# A nanobody against a Spirochaetota flavodoxin-like protein

The starting design is a 126-residue nanobody directed at a flavodoxin-like domain-containing protein from Spirochaetota.

Target: MKKQIMFIFFLSCACLTAQKTAAVKILLAYEETPFKKALVAEITNQLLSKNTEISVIVHSADALEKINPADYTAVLISNSGVKAAVRPWVIFWLQKYSGNKNIILHTTQTGKWVPAVTVDSVTSASDIKNVKKTADELVKKIKKIYIPEQPAQTAP

Starting nanobody: QVQLVESGGGLVQAGGSLRLSCAASGNISDVNVYGWYRQTPGSQRELVATILRISGLPAGNTNYVDSVKGRFTISGDNAKNTVYLQMSSLKPEDTAVYYCNLYDFGSSEGGIKIYWGQGTQVTVSS

Residues are numbered sequentially along each chain, without an antibody numbering scheme. All structures and changes in binding described here are computed predictions, and none is a measurement.

The nanobody sits along the target helix carrying K37, A41 and N45. In CDR1, D30 forms a salt bridge with target K37. In CDR2, T50 hydrogen-bonds to target N45, while L52 and I54 lie against the helix. In CDR3, Y103 covers target T44 and L48, F105 fits between the helix and the neighbouring strand, and I112 meets that strand at target V56. Each design is compared with the template, the best sequence so far, and all substitutions are in the nanobody.

## The helix face and the CDR3 tip

V31W+L52S+I54V is predicted to bind much worse. W31 adds contact with target A38, and V54 still reaches that residue. S52 trades leucine's packing against target A41 and E42 for a hydrogen bond to E42 and contact with N45, while D30 loses its salt bridge. Uncovering nonpolar A41 may contribute, but no substitution is isolated.

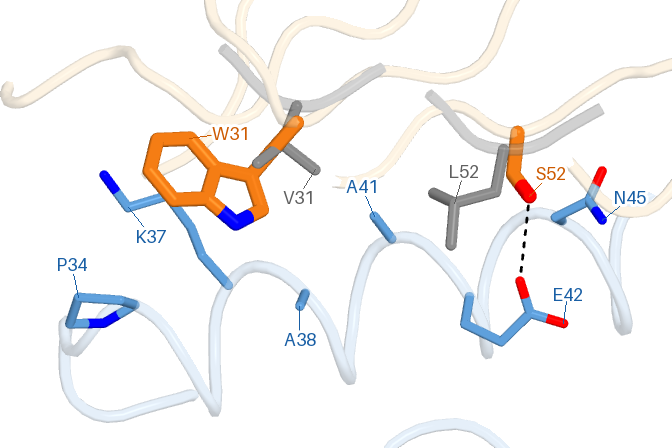
L52S and V31W near target K37, A38, A41, E42 and N45, with old side chains gray, new ones orange and target residues blue. Only one of the repeated predictions is pictured each time, with dashes for its possible hydrogen bonds; the text counts only contacts that most of the models share.

With G110F+G111I, predicted affinity falls sharply. The glycines skim the target strand around V56, and their bulky replacements make only glancing contact too, although nanobody V33 gains contact with target A41. Glycine may allow a loop shape that these residues resist.

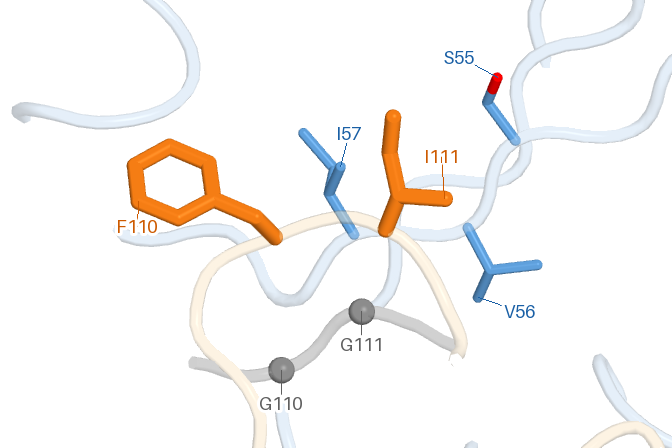
G110F and G111I beside target S55, V56 and I57, with the old binder laid onto the new pose.

G106L+E109P is predicted to improve binding and becomes the template. Neither old residue engages the target consistently. L106 now grazes target Y30, E32 and K37, P109 brushes target V58, and nanobody S107 gains a hydrogen bond to K37. With so little new packing, the benefit may come from a stiffer loop, since both substitutions restrict the backbone.

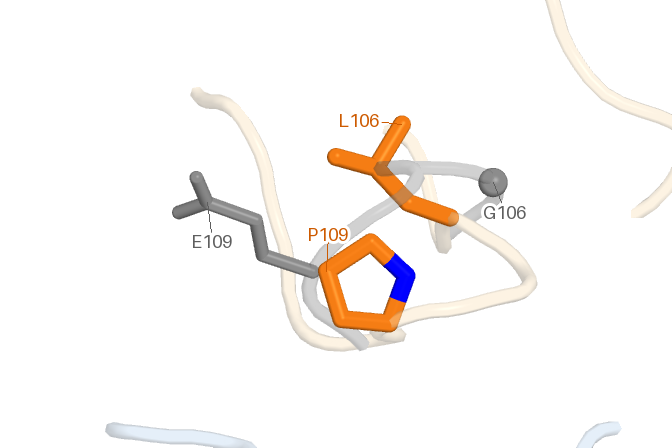
G106L and E109P, with no target residue close enough to be drawn.

## Around target T44, N45 and V56

T50H+I112A is predicted to be very harmful. H50 retains threonine's hydrogen bonds to target N45 and its contact with L48. A112 still touches target V56 and adds a backbone hydrogen bond there, but nanobody I54 leaves target A38. Alanine's smaller nonpolar surface or histidine's bulk could be responsible.

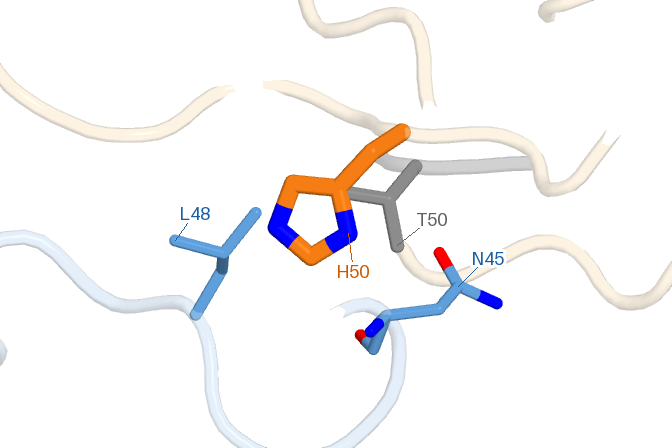
T50H beside target N45 and L48.

Predicted affinity drops steeply with I54V+F105Y. The shorter V54 no longer holds target A38. Y105 keeps the ring's contacts and adds a hydrogen bond to target T44, while nanobody S107 loses its bond to target K37. Burying a hydroxyl in this largely nonpolar site may cost more than the new bond returns.

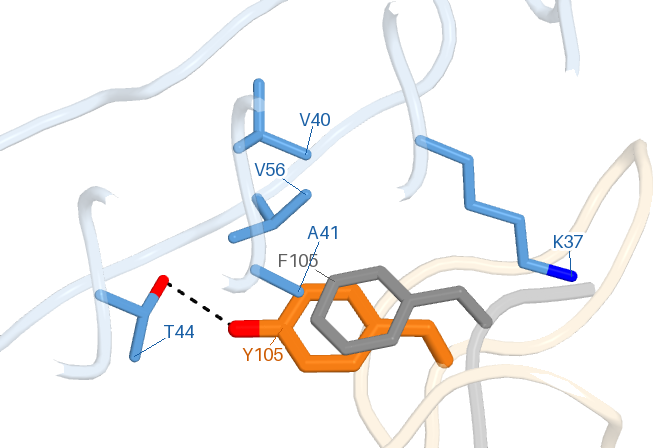
F105Y among target K37, V40, A41, T44 and V56.

L52P+Y103T+P109L is predicted to impair binding severely. The complex cannot be placed reliably, so the new contacts are unknown. The substitutions remove the leucine over target A41 and E42, the ring over target T44 and L48, and the proline that may brace CDR3.

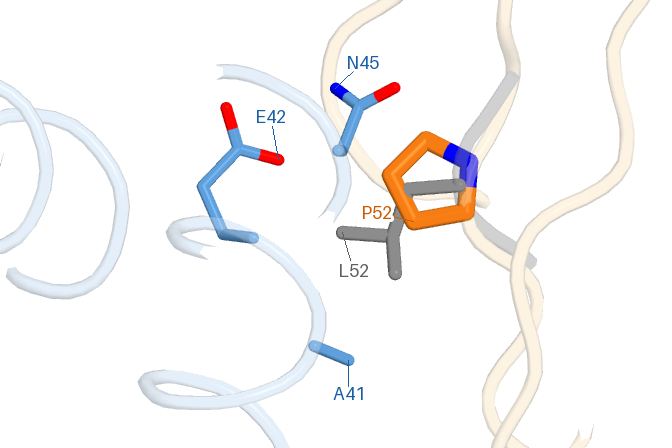
L52P near target A41, E42 and N45.

T50R+G110T is also predicted to bind far worse. R50 replaces threonine's hydrogen bonds to target N45 with one to the backbone of T44, and T110 only grazes target V56. Nanobody I54 and S107 lose their respective contacts with target A38 and K37, suggesting that the disturbance spreads along the helix.

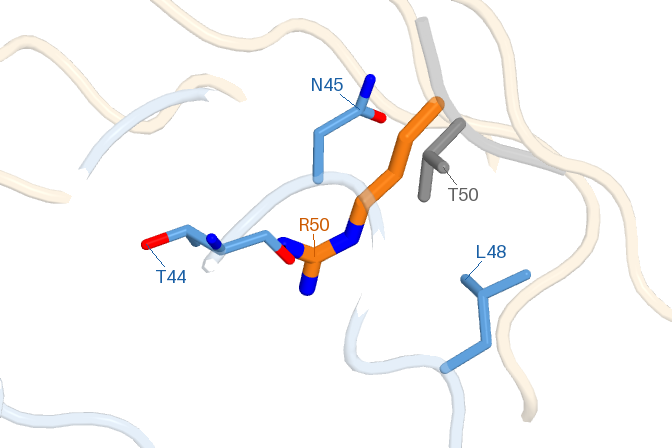
T50R beside target T44, N45 and L48.

For D30E+G111Q, predicted affinity falls a long way. E30 keeps the negative charge but loses the salt bridge to target K37. Q111 brushes target V56 and loses glycine's light touch on V58. These contacts do not establish which substitution matters more.

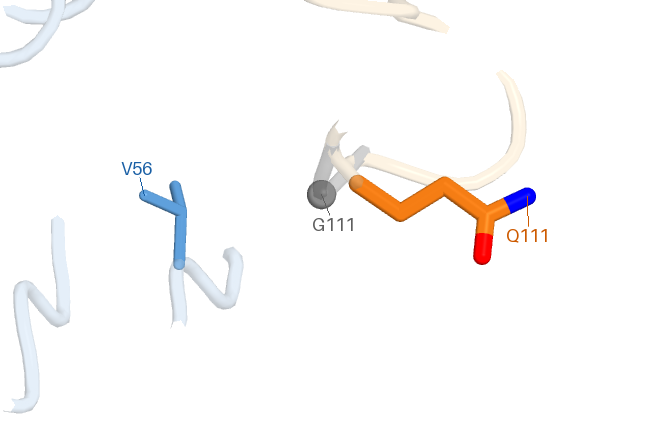
G111Q next to target V56.

## The nonpolar patch and its rim

Y103A+F105M+I112T is predicted to be strongly harmful. No dependable binding arrangement emerges. Both aromatic rings and the isoleucine against target V56 disappear together, which plausibly strips CDR3 of much of its nonpolar grip.

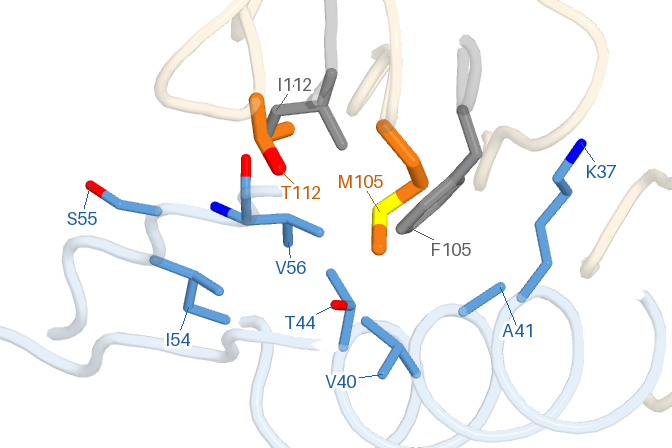
F105M and I112T near target K37, V40, A41, T44 and V56.

L52F+Y103L+S108P is predicted to bind much worse. F52 keeps target A41 but exchanges E42 for A38, and L103 hardly reaches target T44 and L48. P108 loses serine's backbone hydrogen bond to target E32, consistent with proline's lack of an amide hydrogen. Nanobody S107 also releases target K37, and a new contact between nanobody I54 and target I128 evidently does not compensate.

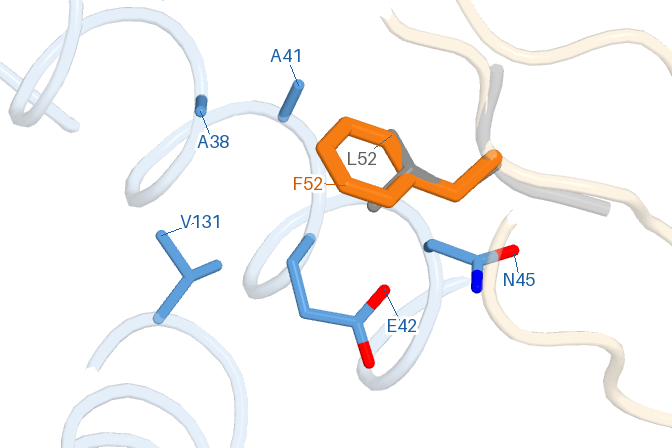
L52F beside target A38, A41, E42 and N45.

L106N+S108G+G111T is predicted to be harmless, with no clear gain, so the template stays. G108 preserves the backbone bond to target E32, while N106 and T111 remain peripheral. Nanobody Y103 gains contacts with target I54 and V56, as nanobody F105 loses target T44 and nanobody I54 loses target A38. These shifts may cancel, and position 111 can evidently accept a side chain in this combination.

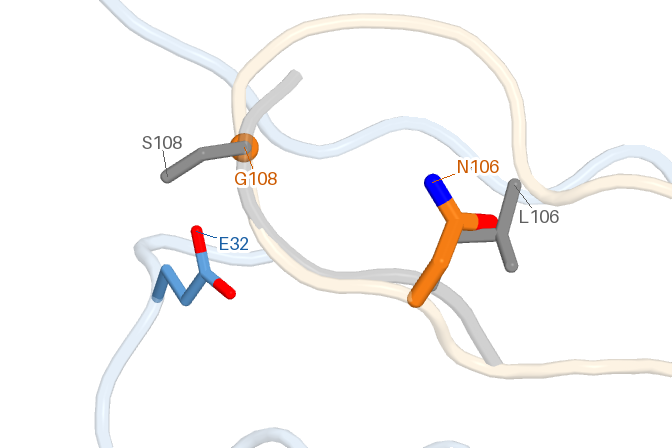
S108G and L106N near target E32.

## Around target E42 and E32

Predicted affinity holds about level with L52T+L106Y+S108T, which is not carried forward. T52 stays against target A41 and hydrogen-bonds to E42 and N45, a fit that suits its paired methyl and hydroxyl groups. Y106 touches the target as lightly as leucine does. Possibly offsetting the new bonds, T108 loses its bond to target E32 and framework N63 its bond to target N45.

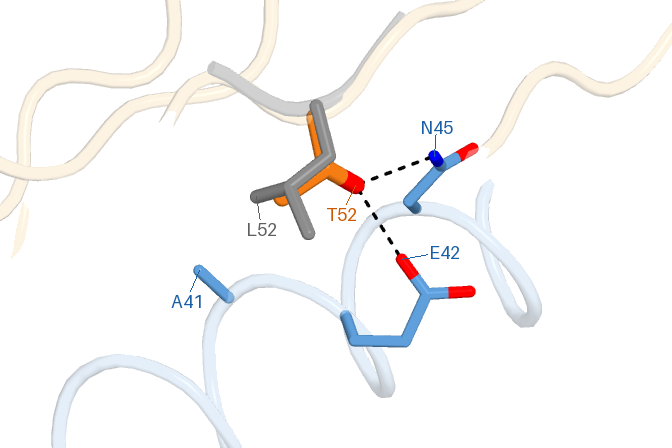
L52T beside target A41, E42 and N45.

L52R+L106F+G110R is predicted to impair binding greatly. R52 keeps contact with target A41 and forms a salt bridge with E42, so covering A41 does not guarantee a good result. F106 stays marginal, R110 finds no lasting partner, and nanobody F105 loses its backbone bond to target K37. The cost could lie in CDR3 or in accommodating the long R52.

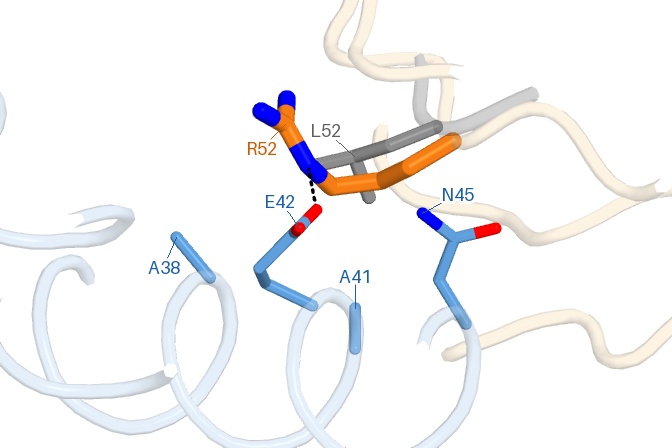
L52R near target A38, A41, E42 and N45.

L106N+S107N+G111A is predicted to bind worse. S107 in the template hydrogen-bonds to target E32 and K37, whereas N107 keeps only K37. N106 and A111 make faint contacts. L106N also occurs in a neutral design, which points tentatively to the other substitutions or their combination.

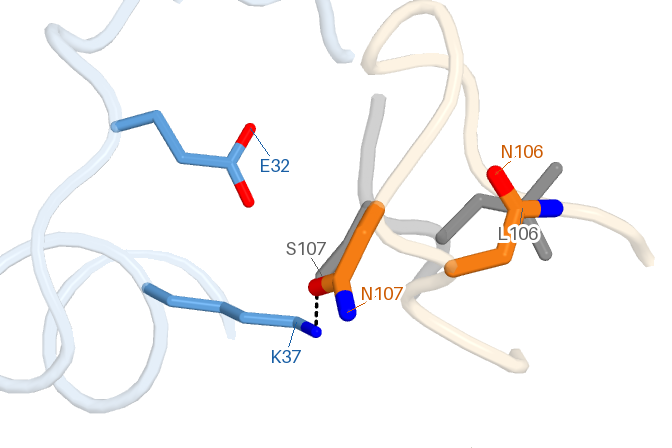
S107N and L106N near target E32 and K37.

With L52N+G110D, predicted affinity falls. Like serine, N52 bonds to target E42 and touches N45 but gives up A41. D110 only skims the target strand, and target K37 loses both its salt bridge to nanobody D30 and its bond to the F105 backbone.

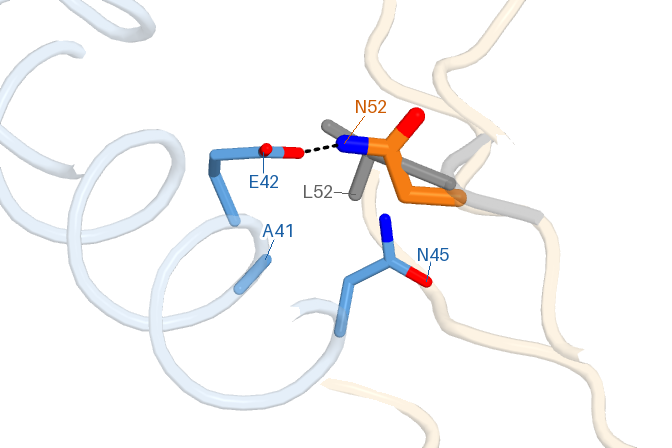
L52N beside target A41, E42 and N45.

## Target K37 and the strand edge

D30S+S107D+I112M is predicted to be helpful and becomes the template. S30 gives up the salt bridge to target K37, so that pairing is dispensable here. D107 loses serine's hydrogen bonds but places a negative charge near K37, and M112 maintains contact with target V56. The backbone bond to K37 passes from nanobody F105 to L106, nanobody G111 gains one to target Y30, and nanobody I54 leaves target A38. A better-seated CDR3 is a plausible explanation, though no single substitution can be credited.

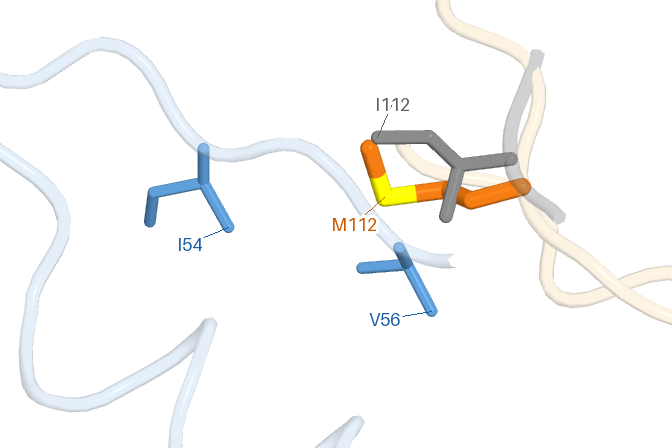
I112M beside target I54 and V56.

Y34M+L57Q+S108G is predicted to improve binding and is adopted as the template. Position 34 has no consistent target contact before or after, and position 57 only grazes target I128. G108 makes a backbone hydrogen bond to target E32 that S108 lacks in the preceding template, perhaps because glycine turns more freely. However, nanobody G111 loses its bond to target Y30 and D107 approaches the like-charged E32, so contacts explain the gain only partly.

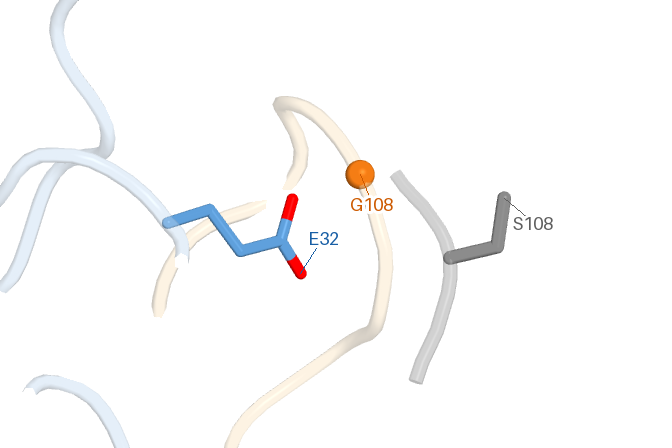
S108G next to target E32.

## What the target wants

The best design carries D30S+Y34M+L57Q+G106L+S107D+S108G+E109P+I112M and is predicted to bind far better than the start. In its confidently modelled interface, D107 forms a salt bridge with target K37, and M112 pairs its backbone with that of target V56.

Final nanobody: QVQLVESGGGLVQAGGSLRLSCAASGNISSVNVMGWYRQTPGSQRELVATILRISGQPAGNTNYVDSVKGRFTISGDNAKNTVYLQMSSLKPEDTAVYYCNLYDFLDGPGGMKIYWGQGTQVTVSS

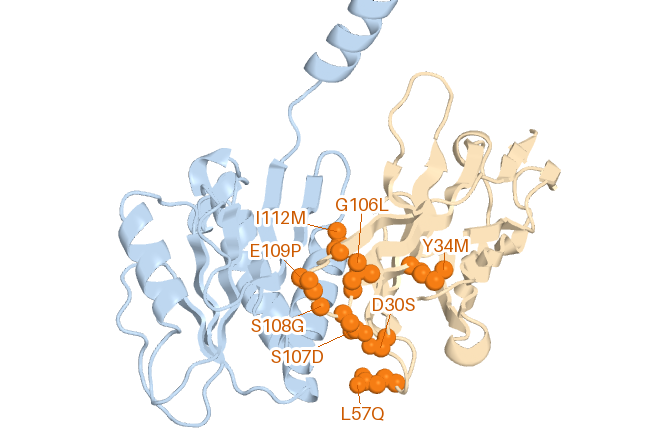
The whole final complex, with the target pale blue, the binder pale orange and side chains that differ from the start as orange spheres.

The predictions favor a nonpolar CDR3 core: phenylalanine at 105 against target K37, V40, A41, T44 and V56, tyrosine at 103 over target L48, and methionine or isoleucine at 112 against V56. Along the helix, they favor threonine at 50 bonding to target N45, supported by framework N61 and N63, and leucine at 52 over target A41, with threonine apparently tolerated.

At the CDR3 tip, the favored combination is L106, D107, G108 and P109, offering backbone hydrogen bonds to target K37 and E32 and an acidic partner for K37. Because substitutions come in groups, these preferences remain inferences.

The predictions argue against replacing G110, enlarging T50, shrinking the side chains at 103 and 112, or altering F105, as every design doing so fares worse. An added hydrogen bond or salt bridge is not enough by itself to raise predicted affinity.